The target is a PqqD family protein from Microvenator marinus: MLTLKLVLSKHTVIEWFDERVVLLNAQNGRVFELNPTAALMWDKLQTNPSLAAEFLVKNGYSHDEAVGLIGEFVDHLLDAGLVEK

The starting binder is a nanobody, numbered sequentially along its chain: QVQLQESGGGLVQPGGSLRLSCAASGRVTRILDMSWFRQAPGKEREFVAVAKGEGGKTFYADSVQGRFTVSRDDAKNTVYLQMNSLKPEDTAVYYCAIKQELSLGISEYYWGQGTQVTVSA

Co-folded model of the target and the binder:
Amino acid sequence: MLTLKLVLSKHTVIEWFDERVVLLNAQNGRVFELNPTAALMWDKLQTNPSLAAEFLVKNGYSHDEAVGLIGEFVDHLLDAGLVEK
Amino acid sequence: QVQLQESGGGLVQPGGSLRLSCAASGRVTRILDMSWFRQAPGKEREFVAVAKGEGGKTFYADSVQGRFTVSRDDAKNTVYLQMNSLKPEDTAVYYCAIKQELSLGISEYYWGQGTQVTVSA
């Protein structure tokens, strides 16, 4: 599950503002904002999905909670066309 | 999906007043911020005002501070912009925007289609 391979859609534009990130799908115009916690999770998912789960566990989530949050996060990104499997 | 509908734009003489409204409808869940932007011909879209959900704070661009007032009615999912002492440089298409929370840490922005404000001597 945490070994999912996700690639950025070619339409995705990324802009960092301090610890926050804004993701834009330039094709459909959808715009997400990630707060500092979600921005870190986004960054870890780009490098190593297992690190995203570890990050959440270290911040007080159980493993099952962490997996669920990552799944919900990924589902929103897929729905917006910001990433692809 | 969320739809935003602006209203209240029009033609007004310098020194006049207009009140813009923007109602959000559709799959509205938890609106965080409600904002106004504007775009004059040949220029980039610029921030005008925001009514934040947390703490009820408002913020304004320097160019409109003291002349414009943003407010919101959460029961109606509606944001307002009261524009007083209007100047020709306020002429622009005014856009409503909202930020809605999707899940913890993730929010999405939605934009309206815009309403024309023209201040003409």

All structures and binding changes here are computed predictions, not laboratory measurements.

The first trial, E108F, replaces a glutamate in the binder's CDR3 loop that forms a salt bridge with target R30 and rests against F32. Versus the parent sequence, the variant is predicted to be a far weaker binder. It has no reliable pose, perhaps because an aromatic ring cannot replace the charge pairing. The parent sequence is kept, as it is whenever no gain is predicted.

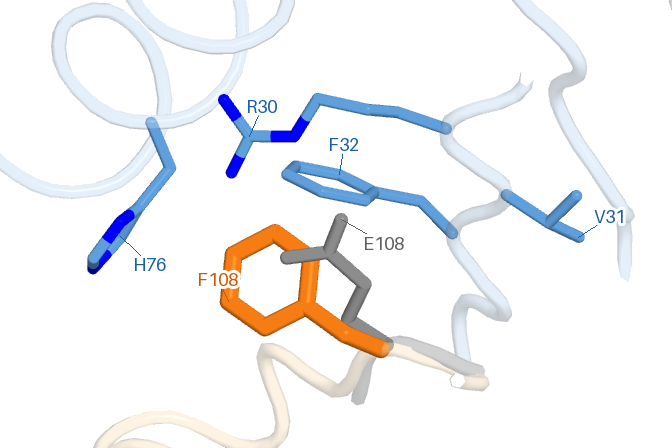
E108F, overlaid on the parent pose, near target R30 and F32, with the old side chain gray, the new one orange and target residues blue. The close-ups each come from a single predicted structure, whose polar contacts are dashed; only those that persist from model to model count as bonds in the text.

S103I alters a CDR3 serine lying against target E72. With this substitution, predicted affinity holds about steady. Isoleucine touches the same glutamate, and binder E108 gains packing against target R30, but the added bulk apparently offers little.

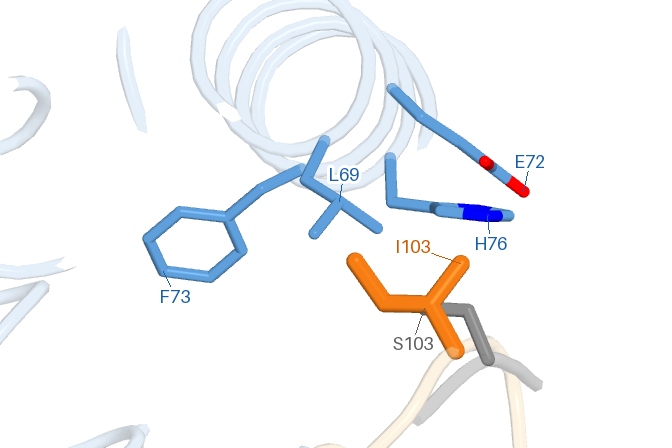
S103I beside target L69, E72 and H76.

S103A+G105L+E108R changes that serine, the glutamate paired with target R30, and a glycine whose backbone hydrogen-bonds to that of target N35. Swapped into the parent sequence, the set severely impairs predicted binding. No dependable pose emerges. Arginine facing R30 could be repulsive, though leucine might also crowd the glycine's site.

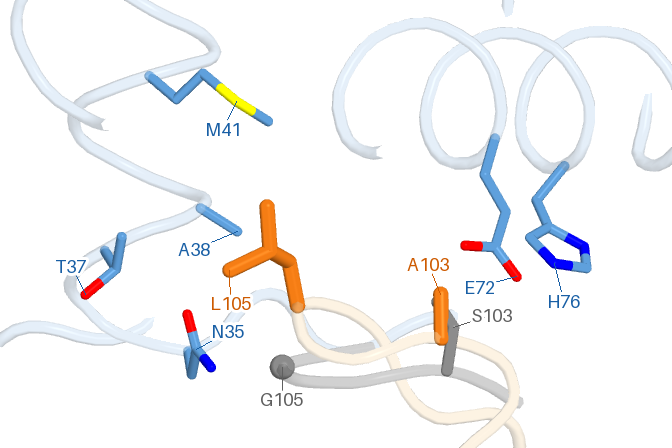
G105L and S103A with target N35, A38, E72 and H76.

K99R+G105Y+E108D involves both CDR3 salt bridges, to target E33 and R30, and the glycine bonded to N35. This variant is probably a much weaker binder than the parent sequence, and its placement is uncertain. Both charges are preserved, so altered reach or the bulky tyrosine may be responsible.

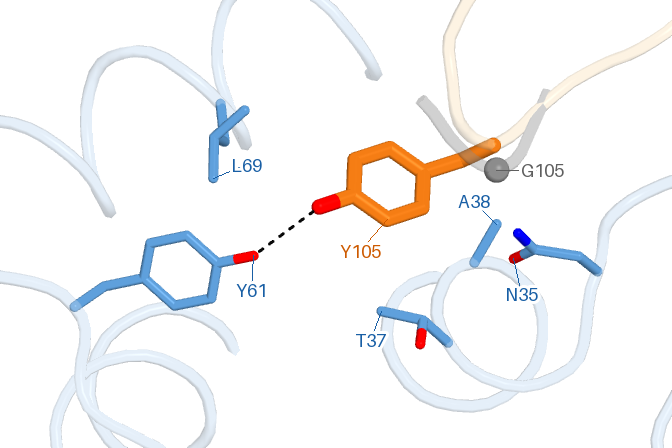
G105Y near target N35, T37, A38 and Y61.

In G105P+I106D+Y109F, the glycine at target N35 changes along with two CDR3 neighbors. I106 nestles against target F32, L34 and F73, while Y109 touches and hydrogen-bonds to both V31 and E33. Predicted affinity falls steeply, and no convincing complex forms. Proline removes a backbone NH, aspartate brings charge to a hydrophobic patch, and phenylalanine lacks the hydroxyl; any of these could contribute.

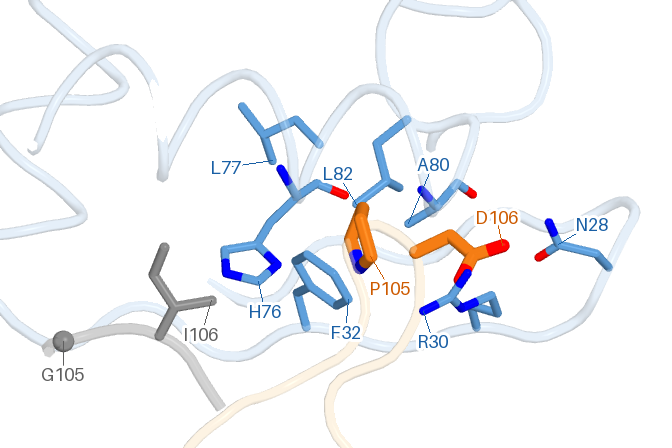
I106D and G105P, overlaid on the parent pose, with target F32, H76 and L77.

S103V+S107N+E108P replaces the binder's contacts with target E72 and R30, along with a serine paired backbone to backbone with E33. Together these substitutions greatly impair modelled binding, leaving the pose unresolved. Proline would remove the salt bridge and could distort the stretch that follows the target's strand, although its effect is not isolated.

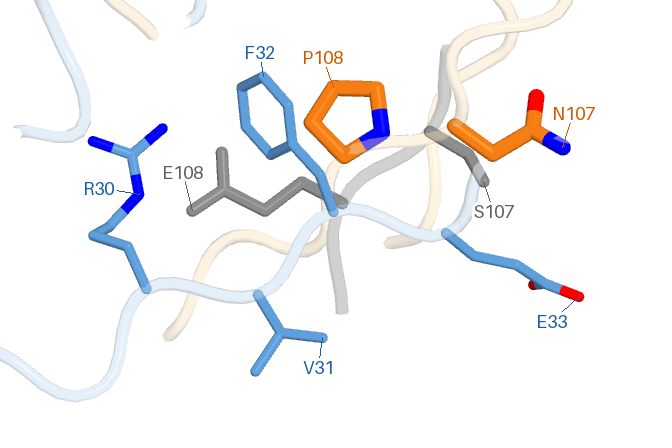
S107N and E108P along target R30, V31, F32 and E33.

L102S shortens a CDR3 leucine that leans on target F32 and H76. Versus the parent sequence, the variant is probably the weaker binder. Serine makes no lasting contact, and binder Y109 loses its packing on target E33. Binder L104 and I106 newly touch target F73 and H76, respectively, but apparently cannot make up for the leucine's nonpolar surface.

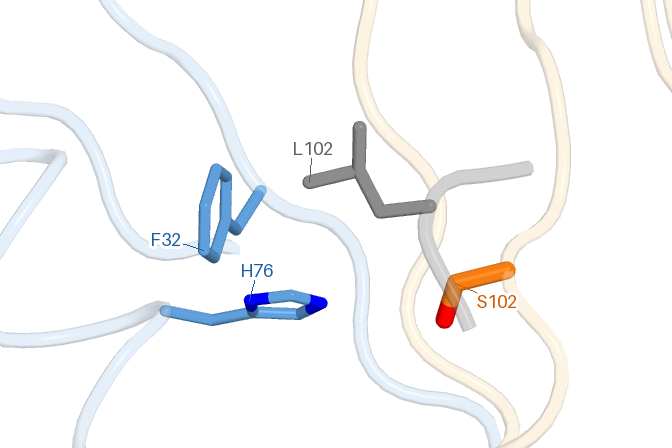
L102S beside target F32 and H76.

S103R returns to the serine next to target E72. Predicted affinity is essentially unchanged. Arginine forms a salt bridge with E72 and reaches target L69, while binder Y109 stops packing on E33. The new ion pair may be worth little because water competes for both charges.

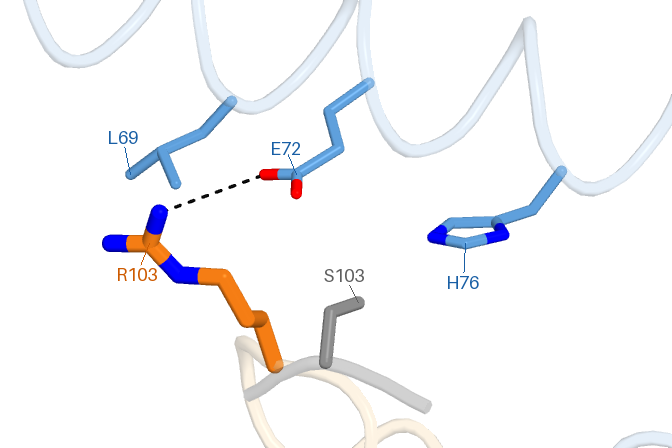
S103R with target L69, E72 and H76.

I106P+S107R+E108Q changes consecutive binder residues that supply hydrophobic packing, the backbone bond to target E33 and the salt bridge to R30. Introduced into the parent sequence, they sharply reduce predicted binding. No trustworthy pose remains, plausibly because proline constrains the loop while glutamine gives up the charge.

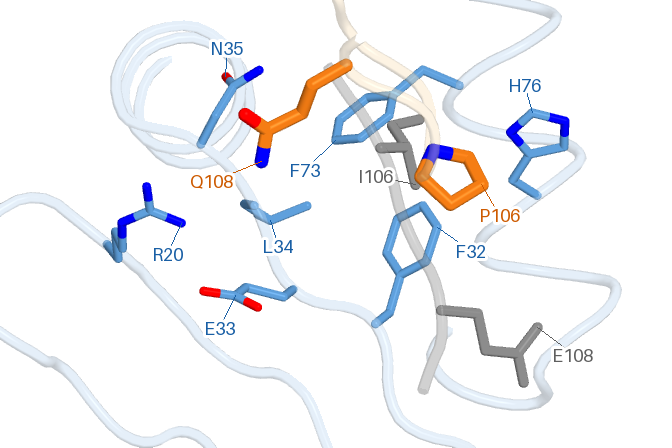
I106P and E108Q near target F32, L34 and F73.

G105P+I106V+S107A covers the binder's backbone bonds to target N35 and E33 and the isoleucine packed between them. The variant is expected to bind far more weakly than the parent sequence, and it has no well-defined pose. Valine and alanine are modest changes, which makes proline a suspect without proving it the cause.

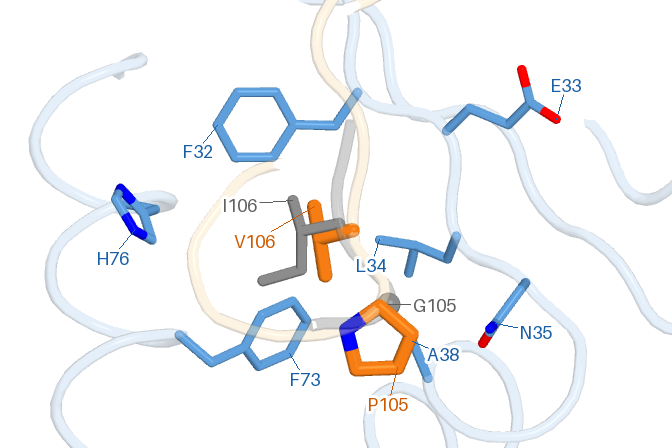
I106V and G105P with target F32, L34, N35 and F73.

S107P changes only the serine whose backbone pairs with target E33. Predicted affinity drops sharply, and the binder cannot be placed with confidence. Proline has no amide hydrogen to donate and restricts backbone angles, so it probably disrupts pairing with the target's strand.

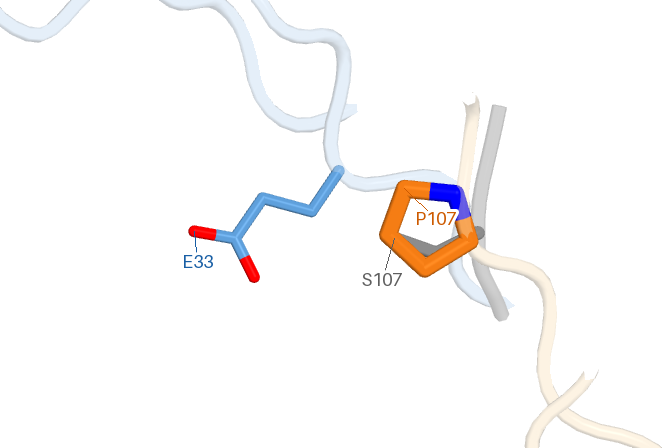
S107P opposite target E33.

Y109W enlarges the aromatic residue that packs against and hydrogen-bonds to target V31 and E33. Swapped into the parent sequence, it boosts predicted binding. Tryptophan keeps both hydrogen bonds and the packing on V31, but loses the packing on E33. Its broader ring may fit V31 better, though the contacts alone do not explain the gain. This variant becomes the parent sequence.

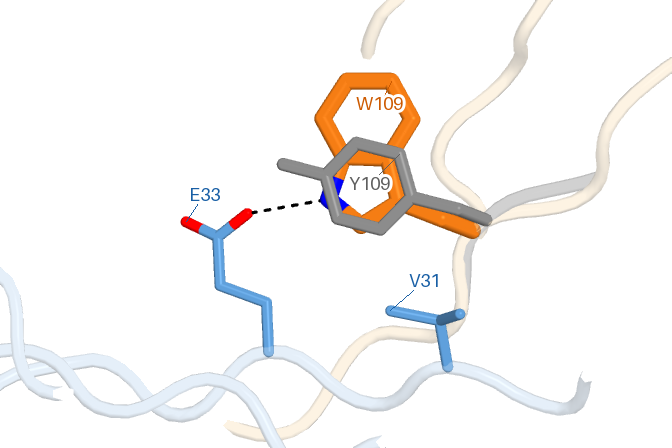
Y109W with target V31 and E33.

L102D+S103T+G105R replaces the leucine on target F32 and H76, the serine that now only grazes E72 and H76, and the glycine bonded to N35. Versus the new parent sequence, this is probably a far weaker binder, with no credible pose. Losing the leucine's packing would fit the L102S result, but arginine may also be too large for its site.

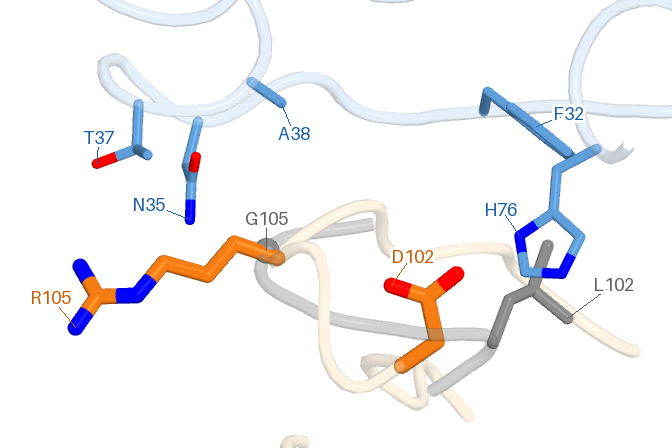
G105R and L102D near target F32, N35 and H76.

L104S+G105A+S107D alters a CDR3 leucine now resting on target Y61 and L69, plus the residues hydrogen-bonded to the backbone at N35 and E33. Predicted affinity stays about level. Both backbone pairings survive, and S104 adds a backbone hydrogen bond to N35, while binder I106 and E108 gain packing on target H76 and R30, respectively. These additions may offset the lost leucine contacts and the aspartate's closeness to the like-charged E33. The set is not retained.

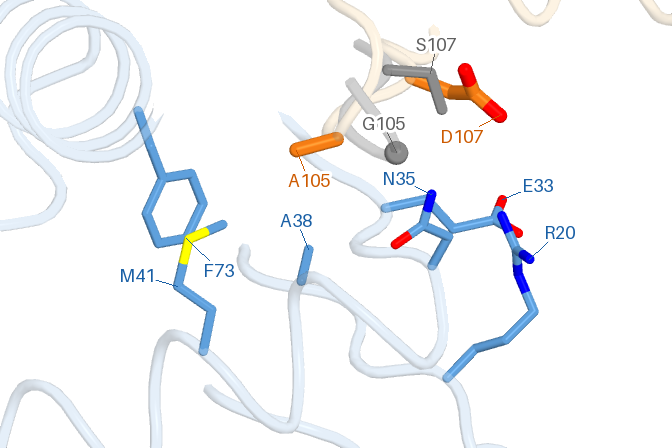
G105A and S107D near target R20, E33 and N35.

G53K+L104P+I106L combines a CDR2 position that has no steady target contact with the leucine on target Y61 and L69 and the isoleucine on F32, L34 and F73. Placed in the parent sequence, the set improves predicted binding. Neither K53 nor P104 holds a contact. L106 keeps target L34 and F73 and trades F32 for H76, and the backbone of binder L102 gains a hydrogen bond to H76. Leucine may fit the patch better, or proline may help shape the loop, but their contributions cannot be separated. All three enter the parent sequence.

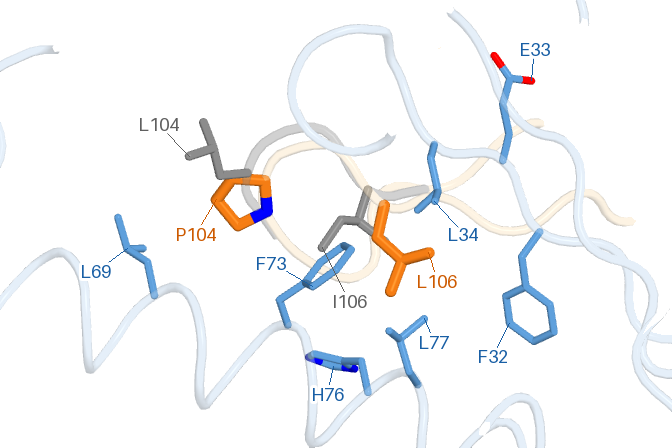
I106L and L104P with target L34, F73 and H76.

L102F+G105D+W109F changes the leucine at target F32 and H76, the glycine at N35, and the tryptophan bonded to V31 and E33. Versus the parent sequence, the variant is predicted to bind far more weakly. The binder adopts a different pose, with F102 among target T37, A38, M41, L56, L69, I70 and F73, D105 against H76, and F109 out of steady contact. Even this extensive packing apparently cannot replace the backbone pairing along the strand, and the parent sequence stands.

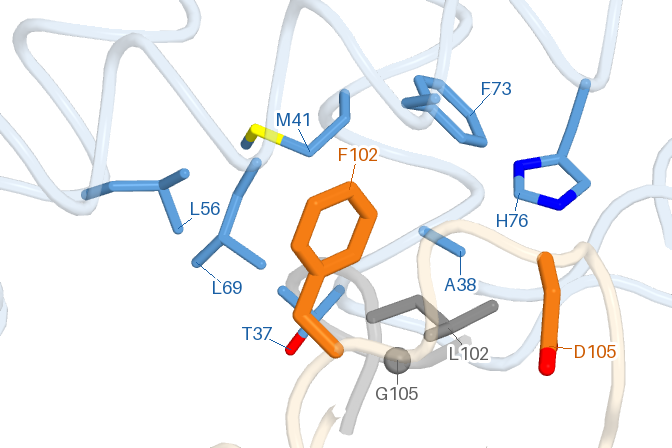
L102F and G105D, with the two designs superimposed, near target A38, M41, F73 and H76.

The best design overall carries G53K+L104P+I106L+Y109W. It is predicted to bind better than the starting nanobody, with moderate confidence in the modelled interface.

Its sequence is: QVQLQESGGGLVQPGGSLRLSCAASGRVTRILDMSWFRQAPGKEREFVAVAKKEGGKTFYADSVQGRFTVSRDDAKNTVYLQMNSLKPEDTAVYYCAIKQELSPGLSEWYWGQGTQVTVSA

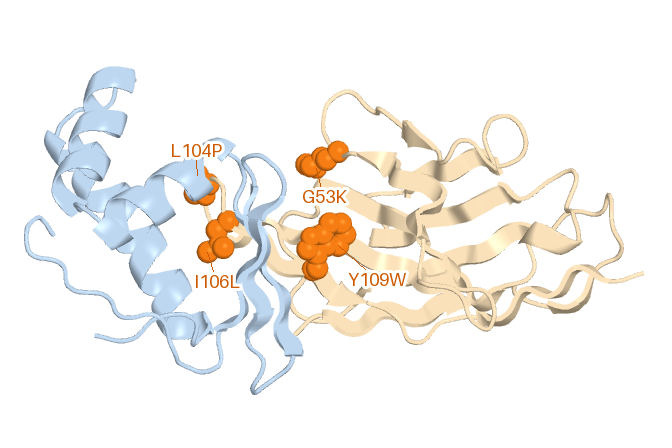
The final complex, with the target pale blue, the binder pale orange and the substituted side chains as orange spheres.

The predictions favor a CDR3 that runs along the target's strand, with binder positions 109, 107 and 105 bonded backbone to backbone to target V31, E33 and N35. Opposite charges flank this pairing, binder E108 meeting target R30 and binder K99 meeting target E33, though only the glutamate is tested alone. Aliphatic side chains suit the patch formed by target F32, L34, F73 and H76, with leucine at binder positions 102 and 106 in the best design. Position 109 favors tryptophan, a large aromatic that can also donate a hydrogen bond. Positions 103 and 104 appear permissive.

The predictions argue against proline at 107, a small polar residue at 102 and trading the glutamate at 108 for phenylalanine. Position 105 seems safest as glycine or alanine, although larger residues appear there only alongside other substitutions.